# Side-chain swaps in a nanobody against a stage 0 sporulation protein A homolog

The target was the stage 0 sporulation protein A homolog from Lachnospiraceae.

Target sequence: MKKILLIDDNINFLKPLSNLLQKNFDVYMATGVKEAIQILESIHIDMICSDYFMGDGTGLDIIKKVNSLNICIPFIILSGLEDPELIQEVESCHAIFLNKTNPELLSKLCTIGYSE

Starting nanobody, numbered sequentially along the chain: QVQLVESGGGLVQAGGSLRLSCAASGRTSIIKNMGWFRQAPGKEREFVAAIRWSGDDTYYADSVKGRFTISRDNAKNTVYLQMNSLKPEDTAVYYCAAIDSGTGPQISQELYDYWGQGTQVTVSS

Predicted complex (target, then binder):
Amino acid sequence: MKKILLIDDNINFLKPLSNLLQKNFDVYMATGVKEAIQILESIHIDMICSDYFMGDGTGLDIIKKVNSLNICIPFIILSGLEDPELIQEVESCHAIFLNKTNPELLSKLCTIGYSE
Amino acid sequence: QVQLVESGGGLVQAGGSLRLSCAASGRTSIIKNMGWFRQAPGKEREFVAAIRWSGDDTYYADSVKGRFTISRDNAKNTVYLQMNSLKPEDTAVYYCAAIDSGTGPQISQELYDYWGQGTQVTVSS
């Protein structure tokens, strides 16, 4: 199975999403930027799905680190709000923006993770 | 529900070795990962090591890499922490923890649902 890293400081979102995704992914979890970077430096990950605002930084901090490590994998930013400026910033970094409340969230993550 | 019981703590000289055990009981079929955390007096609890319950994936804190080894015996529902080359800064209460979600090793203590009572490790100089 593909390895997905889920990053969110809200464990009440993170754990239910992990339980749903584990049918199709080998799921790793992090609750912040520092933990995510620790995992990325030690474990092979095929796809990243991160909240944007976290207590110790943003998804942008993780994108910058991933780029500095020359890791070329799908990167998804989740948000509860569709802020046009945020979407533009995320897409300018070659990441994919998805809304946390999208009823197709799981199918979209599976399509991205298993696309050629 | 899952109950965790640590054992194997004690007093040891710097440079020595100690092996901690964590026996799981109850509804152990739900366990996905187990880990070790530690808390020194006056400090926050910190991650030490974690292991996938059904595989070989392990993860270590930088401060213990190369000195500590986490392992499991699923037939005994037990996780071990072999601690070598012990230092005074390793002195802490060591806690075993388990999580029933995700599939890889988890380093965030707030994700762990089940906790043991802790076992004291004291490393004398």

All structures and binding effects described here were computed rather than measured.

## Y59->F

Y59->F, in the binder's CDR2, left predicted binding about as it was. Without the hydroxyl, the ring lost its hydrogen bond to the backbone of target Q38, but stayed against Q38 and S42 and added I39 and I43. The extra packing may have offset the loss. The starting design remained the parent.

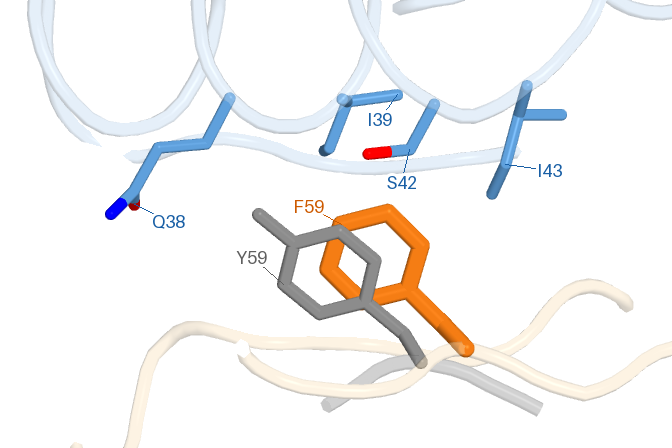
Y59->F beside target Q38, I39, S42 and I43, with the old side chain gray, the new one orange and target residues blue. Each close-up shows one of several predicted models, with close polar atoms joined by dashes; some don't hold up in repeat predictions, and the text doesn't count them.

## P105->V

The P105->V variant, in CDR3, showed a predicted gain in binding over the parent. Valine lay against target Y28 just as proline had, while binder Q106 gained a hydrogen bond to the backbone of target V27 and some packing was lost elsewhere. Removing proline's constraint perhaps let the loop settle better. This became the parent.

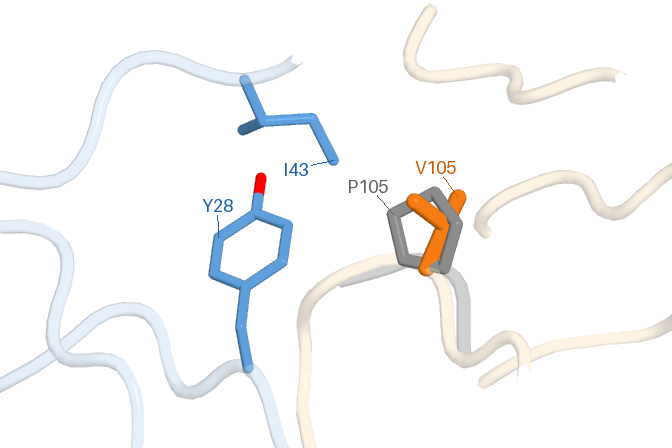
P105->V with target Y28 and I43.

## R52->M and S108->Y

Together, R52->M and S108->Y sharply decreased the binder's predicted affinity. Methionine still touched target D26 but could not keep arginine's salt bridge to it or its hydrogen bond to Y28. Tyrosine traded serine's bonds to target T31 and E35 for packing and new bonds along the E35 to I39 helix, while binder L111 lost some packing. Either swap could have been responsible, and neither was kept.

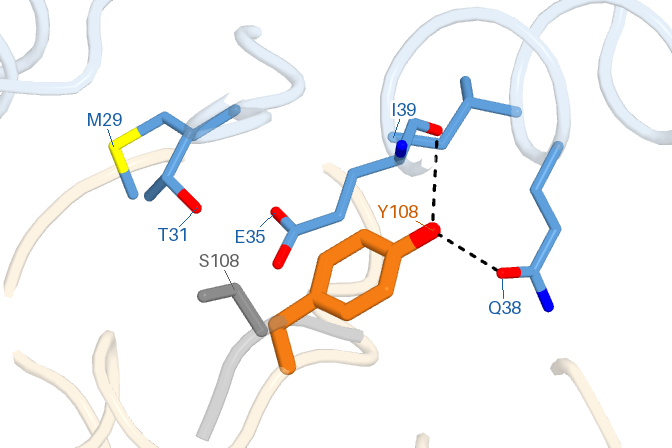
S108->Y with target T31, E35, Q38 and I39.

## Y59->F and L111->S

With Y59->F and L111->S, computed affinity fell far below the parent's. F59 stayed against the target, but S111 lost leucine's contacts with target I11, K15, M29 and T31, retaining only a backbone hydrogen bond to K15. Since Y59->F had been neutral earlier, the missing leucine was the likelier cause.

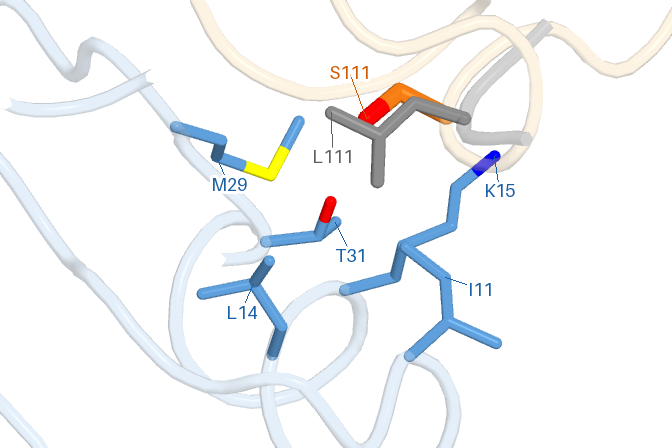
L111->S with target I11, L14, K15, M29 and T31.

## S101->D and I107->V

The effect of S101->D with I107->V was to weaken predicted binding. Serine had only grazed the target, whereas aspartate formed a salt bridge with target K15. The shorter V107 kept target E35 but no longer reached Q38 or I39. Lost packing or the cost of desolvating aspartate may have outweighed the new charge pair.

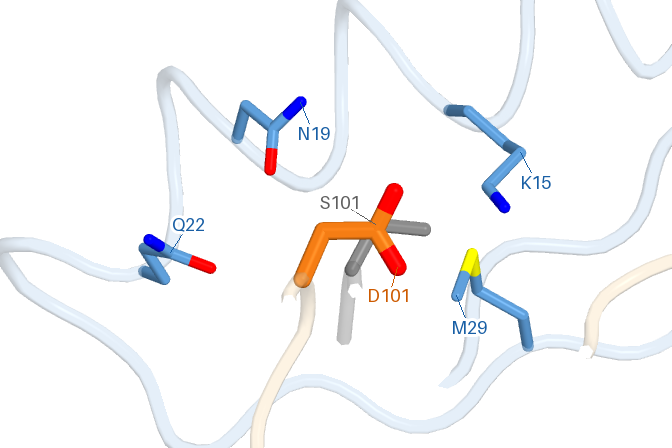
S101->D with target K15, N19, Q22 and M29.

## D57->Q and S101->V

For the variant combining D57->Q and S101->V, the modelled result was a gain in binding. Glutamine removed a negative charge near target D26, preserved the hydrogen bond to Y28 and also leaned on that residue. Valine settled against target K15, S18 and N19, and the backbone of binder G102 bonded to target Q22. Less repulsion and closer packing were both plausible contributors, and the pair was carried forward.

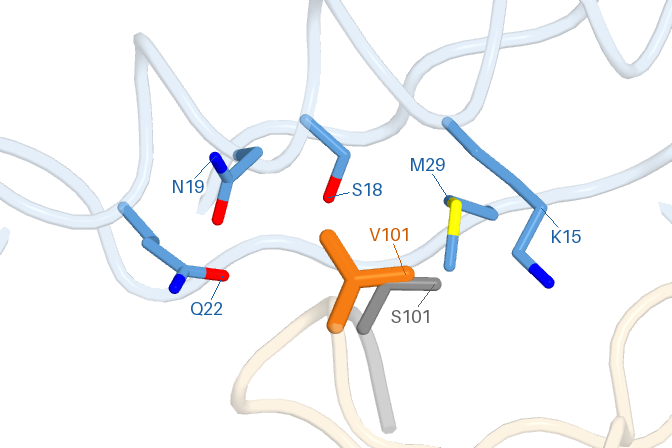
S101->V with target K15, S18, N19 and Q22.

## T103->V

In the binder's CDR3, T103->V decreased predicted affinity. Valine has nearly threonine's shape and kept the backbone pairing with target V27, but the side-chain hydrogen bonds to target D26 and the V27 backbone disappeared. That pointed to the hydroxyl as the useful feature.

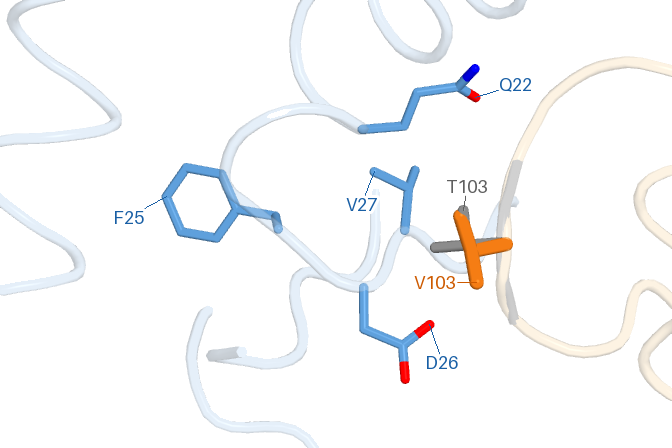
T103->V with target Q22, F25, D26 and V27.

## D113->F

For the D113->F variant, expected affinity dropped steeply. Aspartate had formed a salt bridge with target K15, which phenylalanine hardly reached, and binder V101 and V105 also lost packing. The ring apparently offered nothing to replace the charge pair.

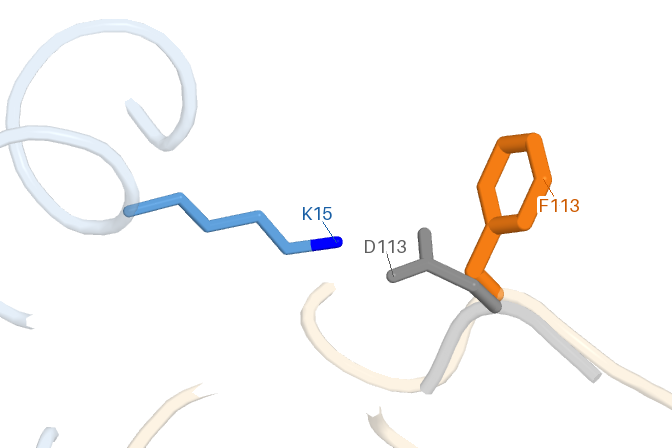
D113->F with target K15.

## G104->P

G104->P greatly weakened predicted binding. The glycine backbone had hydrogen-bonded to D26 and V27 on a target strand. The variant could not be placed reliably, so its contacts were unknown, but proline's rigidity and missing amide hydrogen would both be expected to hinder strand pairing.

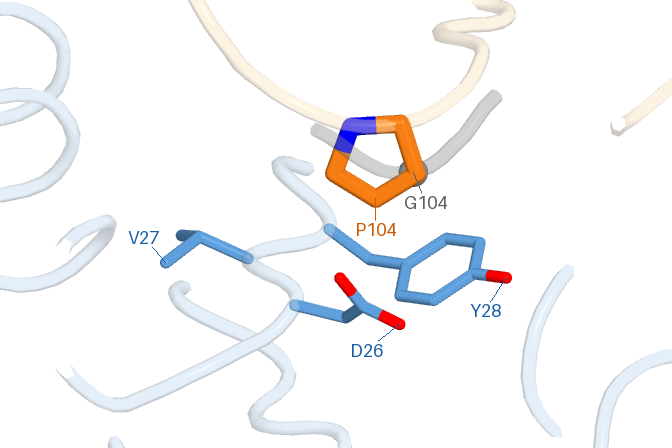
G104->P with target D26, V27 and Y28.

## L111->S

Examined alone, L111->S gave a large loss in modelled binding. The backbone bond to target K15 again survived, while packing against I11, K15, M29 and T31 vanished. With no other contacts changing, this argued that leucine's cover of this largely hydrophobic patch was a major anchor.

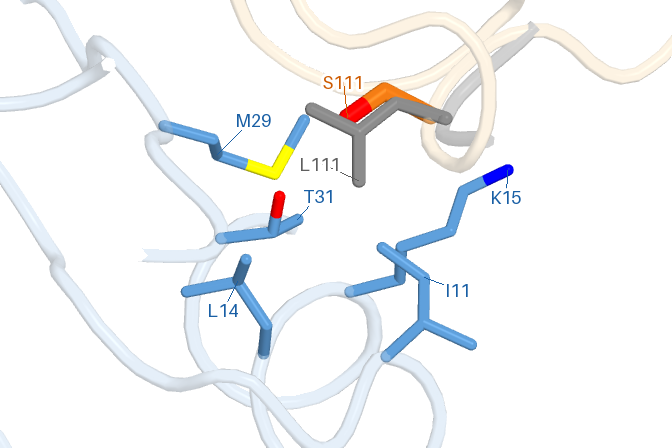
L111->S beside target I11, L14, K15, M29 and T31.

## G102->P

The G102->P swap cut the binder's predicted affinity severely. Proline rested against target Q22 but lost glycine's backbone hydrogen bond to it. Its neighbors suffered too: V101 lost target S18 and N19, and T103 its bond to target D26, suggesting a distorted loop.

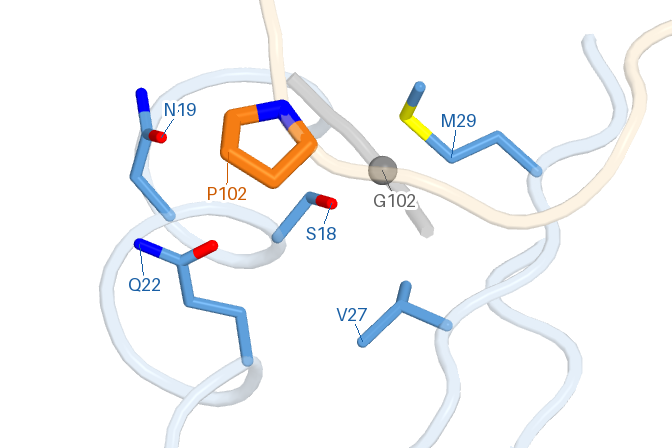
G102->P with target S18, N19 and Q22.

## G102->T

With G102->T, computed affinity fell far below the parent's. Threonine gave up the bond to target Q22, bonding instead to the V27 backbone and touching M29, while binder T103 lost its hydrogen bonds to target V27. Both replacements for G102 disturbed adjacent residues, so the loop probably needed glycine's small size or flexibility.

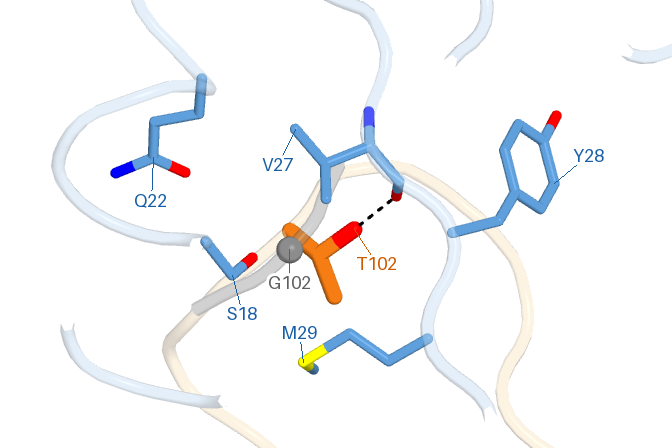
G102->T with target Q22, V27 and M29.

## T103->H

What T103->H did to predicted binding was weaken it. Histidine kept the backbone pairing with target V27 and lay against Q22, but lost threonine's side-chain bonds to D26 and V27, and packing thinned elsewhere. Even a polar ring seemed unable to stand in for that hydroxyl.

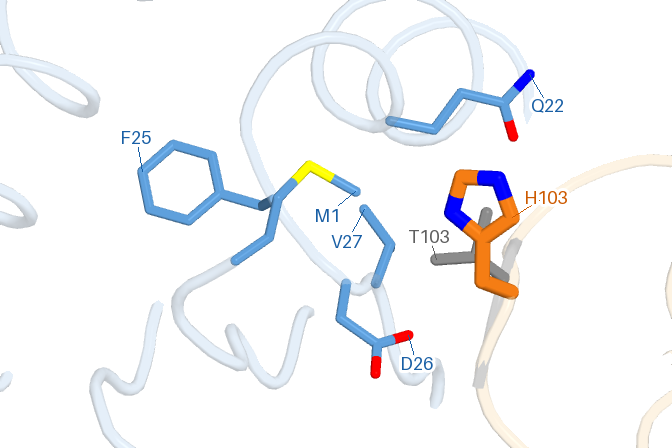
T103->H with target Q22, F25, D26 and V27.

## G104->A and I107->L

The variant carrying G104->A and I107->L showed a large predicted loss of binding. Alanine touched target Y28 but lost the backbone bonds to D26 and V27, and binder T103 lost its backbone pairing too. Leucine only brushed target I39 and I43, where isoleucine had sat against E35, Q38 and I39. Both the strand and helix contacts suffered, so neither swap could be singled out.

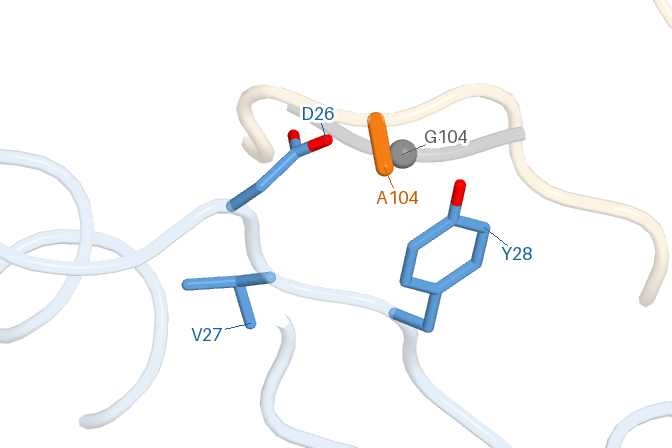
G104->A with target D26, V27 and Y28.

## R52->K

In CDR2, R52->K did not appreciably alter predicted affinity. Lysine kept the salt bridge to target D26 and dropped the hydrogen bond to Y28, suggesting that charge mattered more than that bond. The parent retained arginine.

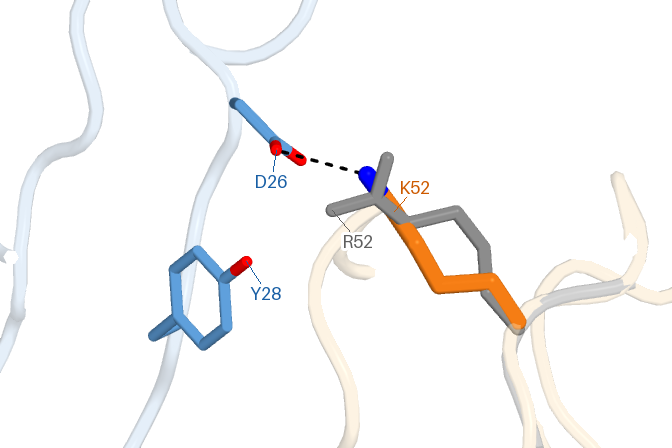
R52->K with target D26 and Y28.

## Q106->T

For the Q106->T variant, modelled affinity rose. Glutamine had bonded to the backbones of target V27 and M29 and lain against M29, which threonine scarcely touched. Binder L111 gained target L14, but Y59, G104 and V105 all lost contacts, so the contacts did not readily explain the improvement. This variant became the parent.

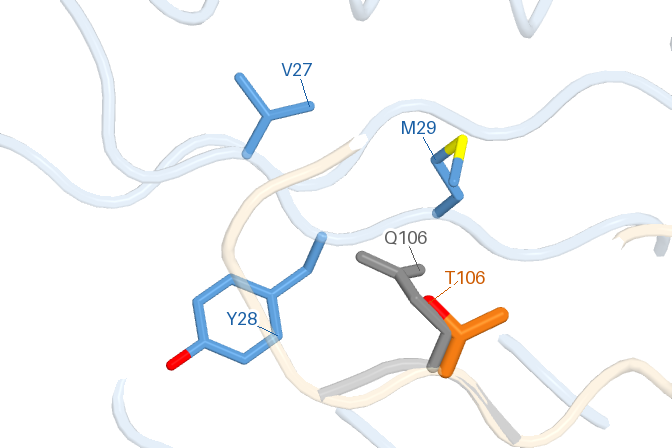
Q106->T with target V27, Y28 and M29.

## R52->G

R52->G weakened predicted binding. The salt bridge to target D26 was gone, and glycine made no lasting contact in its place. Alongside the tolerated lysine, this supported a preference for positive charge here.

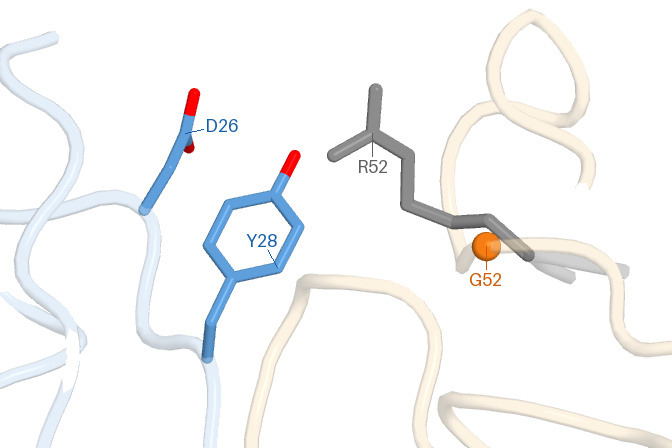
R52->G with target D26 and Y28.

## G104->I

For G104->I, the computed result was a large loss of binding relative to the parent. Glycine had paired with the backbone of target V27, and no trustworthy arrangement emerged with isoleucine. Every variant replacing G104 had fared badly, consistent with little room for a side chain against the strand.

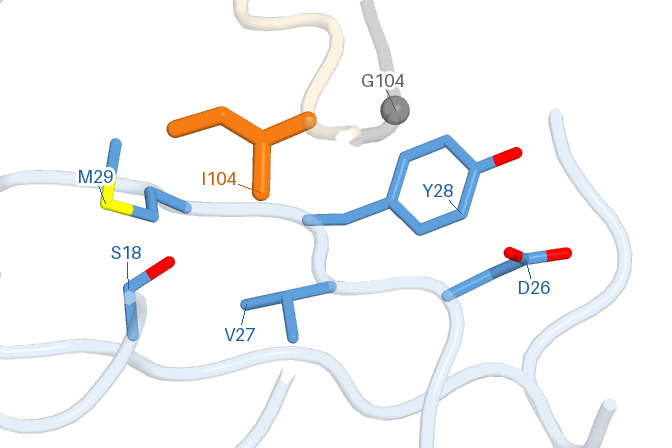
G104->I with target D26, V27, Y28 and M29.

## The resulting design and what the target favored

The best design carried D57->Q, S101->V, P105->V and Q106->T. It was predicted to bind far better than the starting nanobody, with a confidently modelled interface.

Final sequence: QVQLVESGGGLVQAGGSLRLSCAASGRTSIIKNMGWFRQAPGKEREFVAAIRWSGDQTYYADSVKGRFTISRDNAKNTVYLQMNSLKPEDTAVYYCAAIDVGTGVTISQELYDYWGQGTQVTVSS

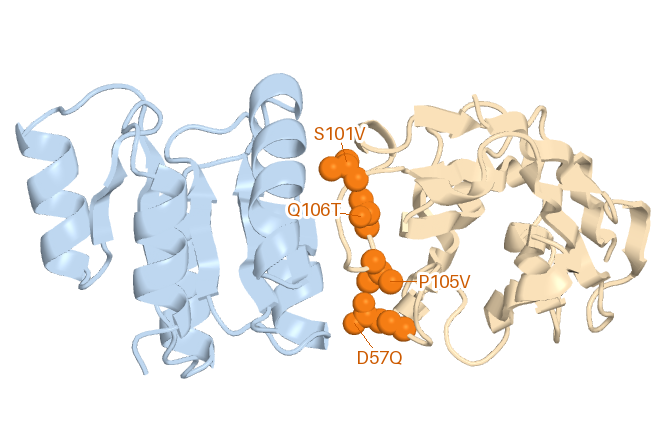
The final complex, with the target pale blue, the binder pale orange and side chains that differ from the start as orange spheres.

The predictions favored a CDR3 that paired its backbone with the target strand at V27, with glycines at binder positions 102 and 104 flanking the hydroxyl of T103. They also favored leucine at 111 over the target patch around I11 and M29, an acid at 113 facing target K15, and arginine or lysine at 52 facing target D26.

Valine at binder position 105 and threonine at 106 each helped, for less clear reasons, and 59 accepted tyrosine or phenylalanine. Support for a neutral glutamine at 57, a small hydrophobe at 101 and isoleucine at 107 came only from paired swaps. The predictions argued against replacing either glycine, losing the T103 hydroxyl, making 111 small and polar, or breaking either salt bridge.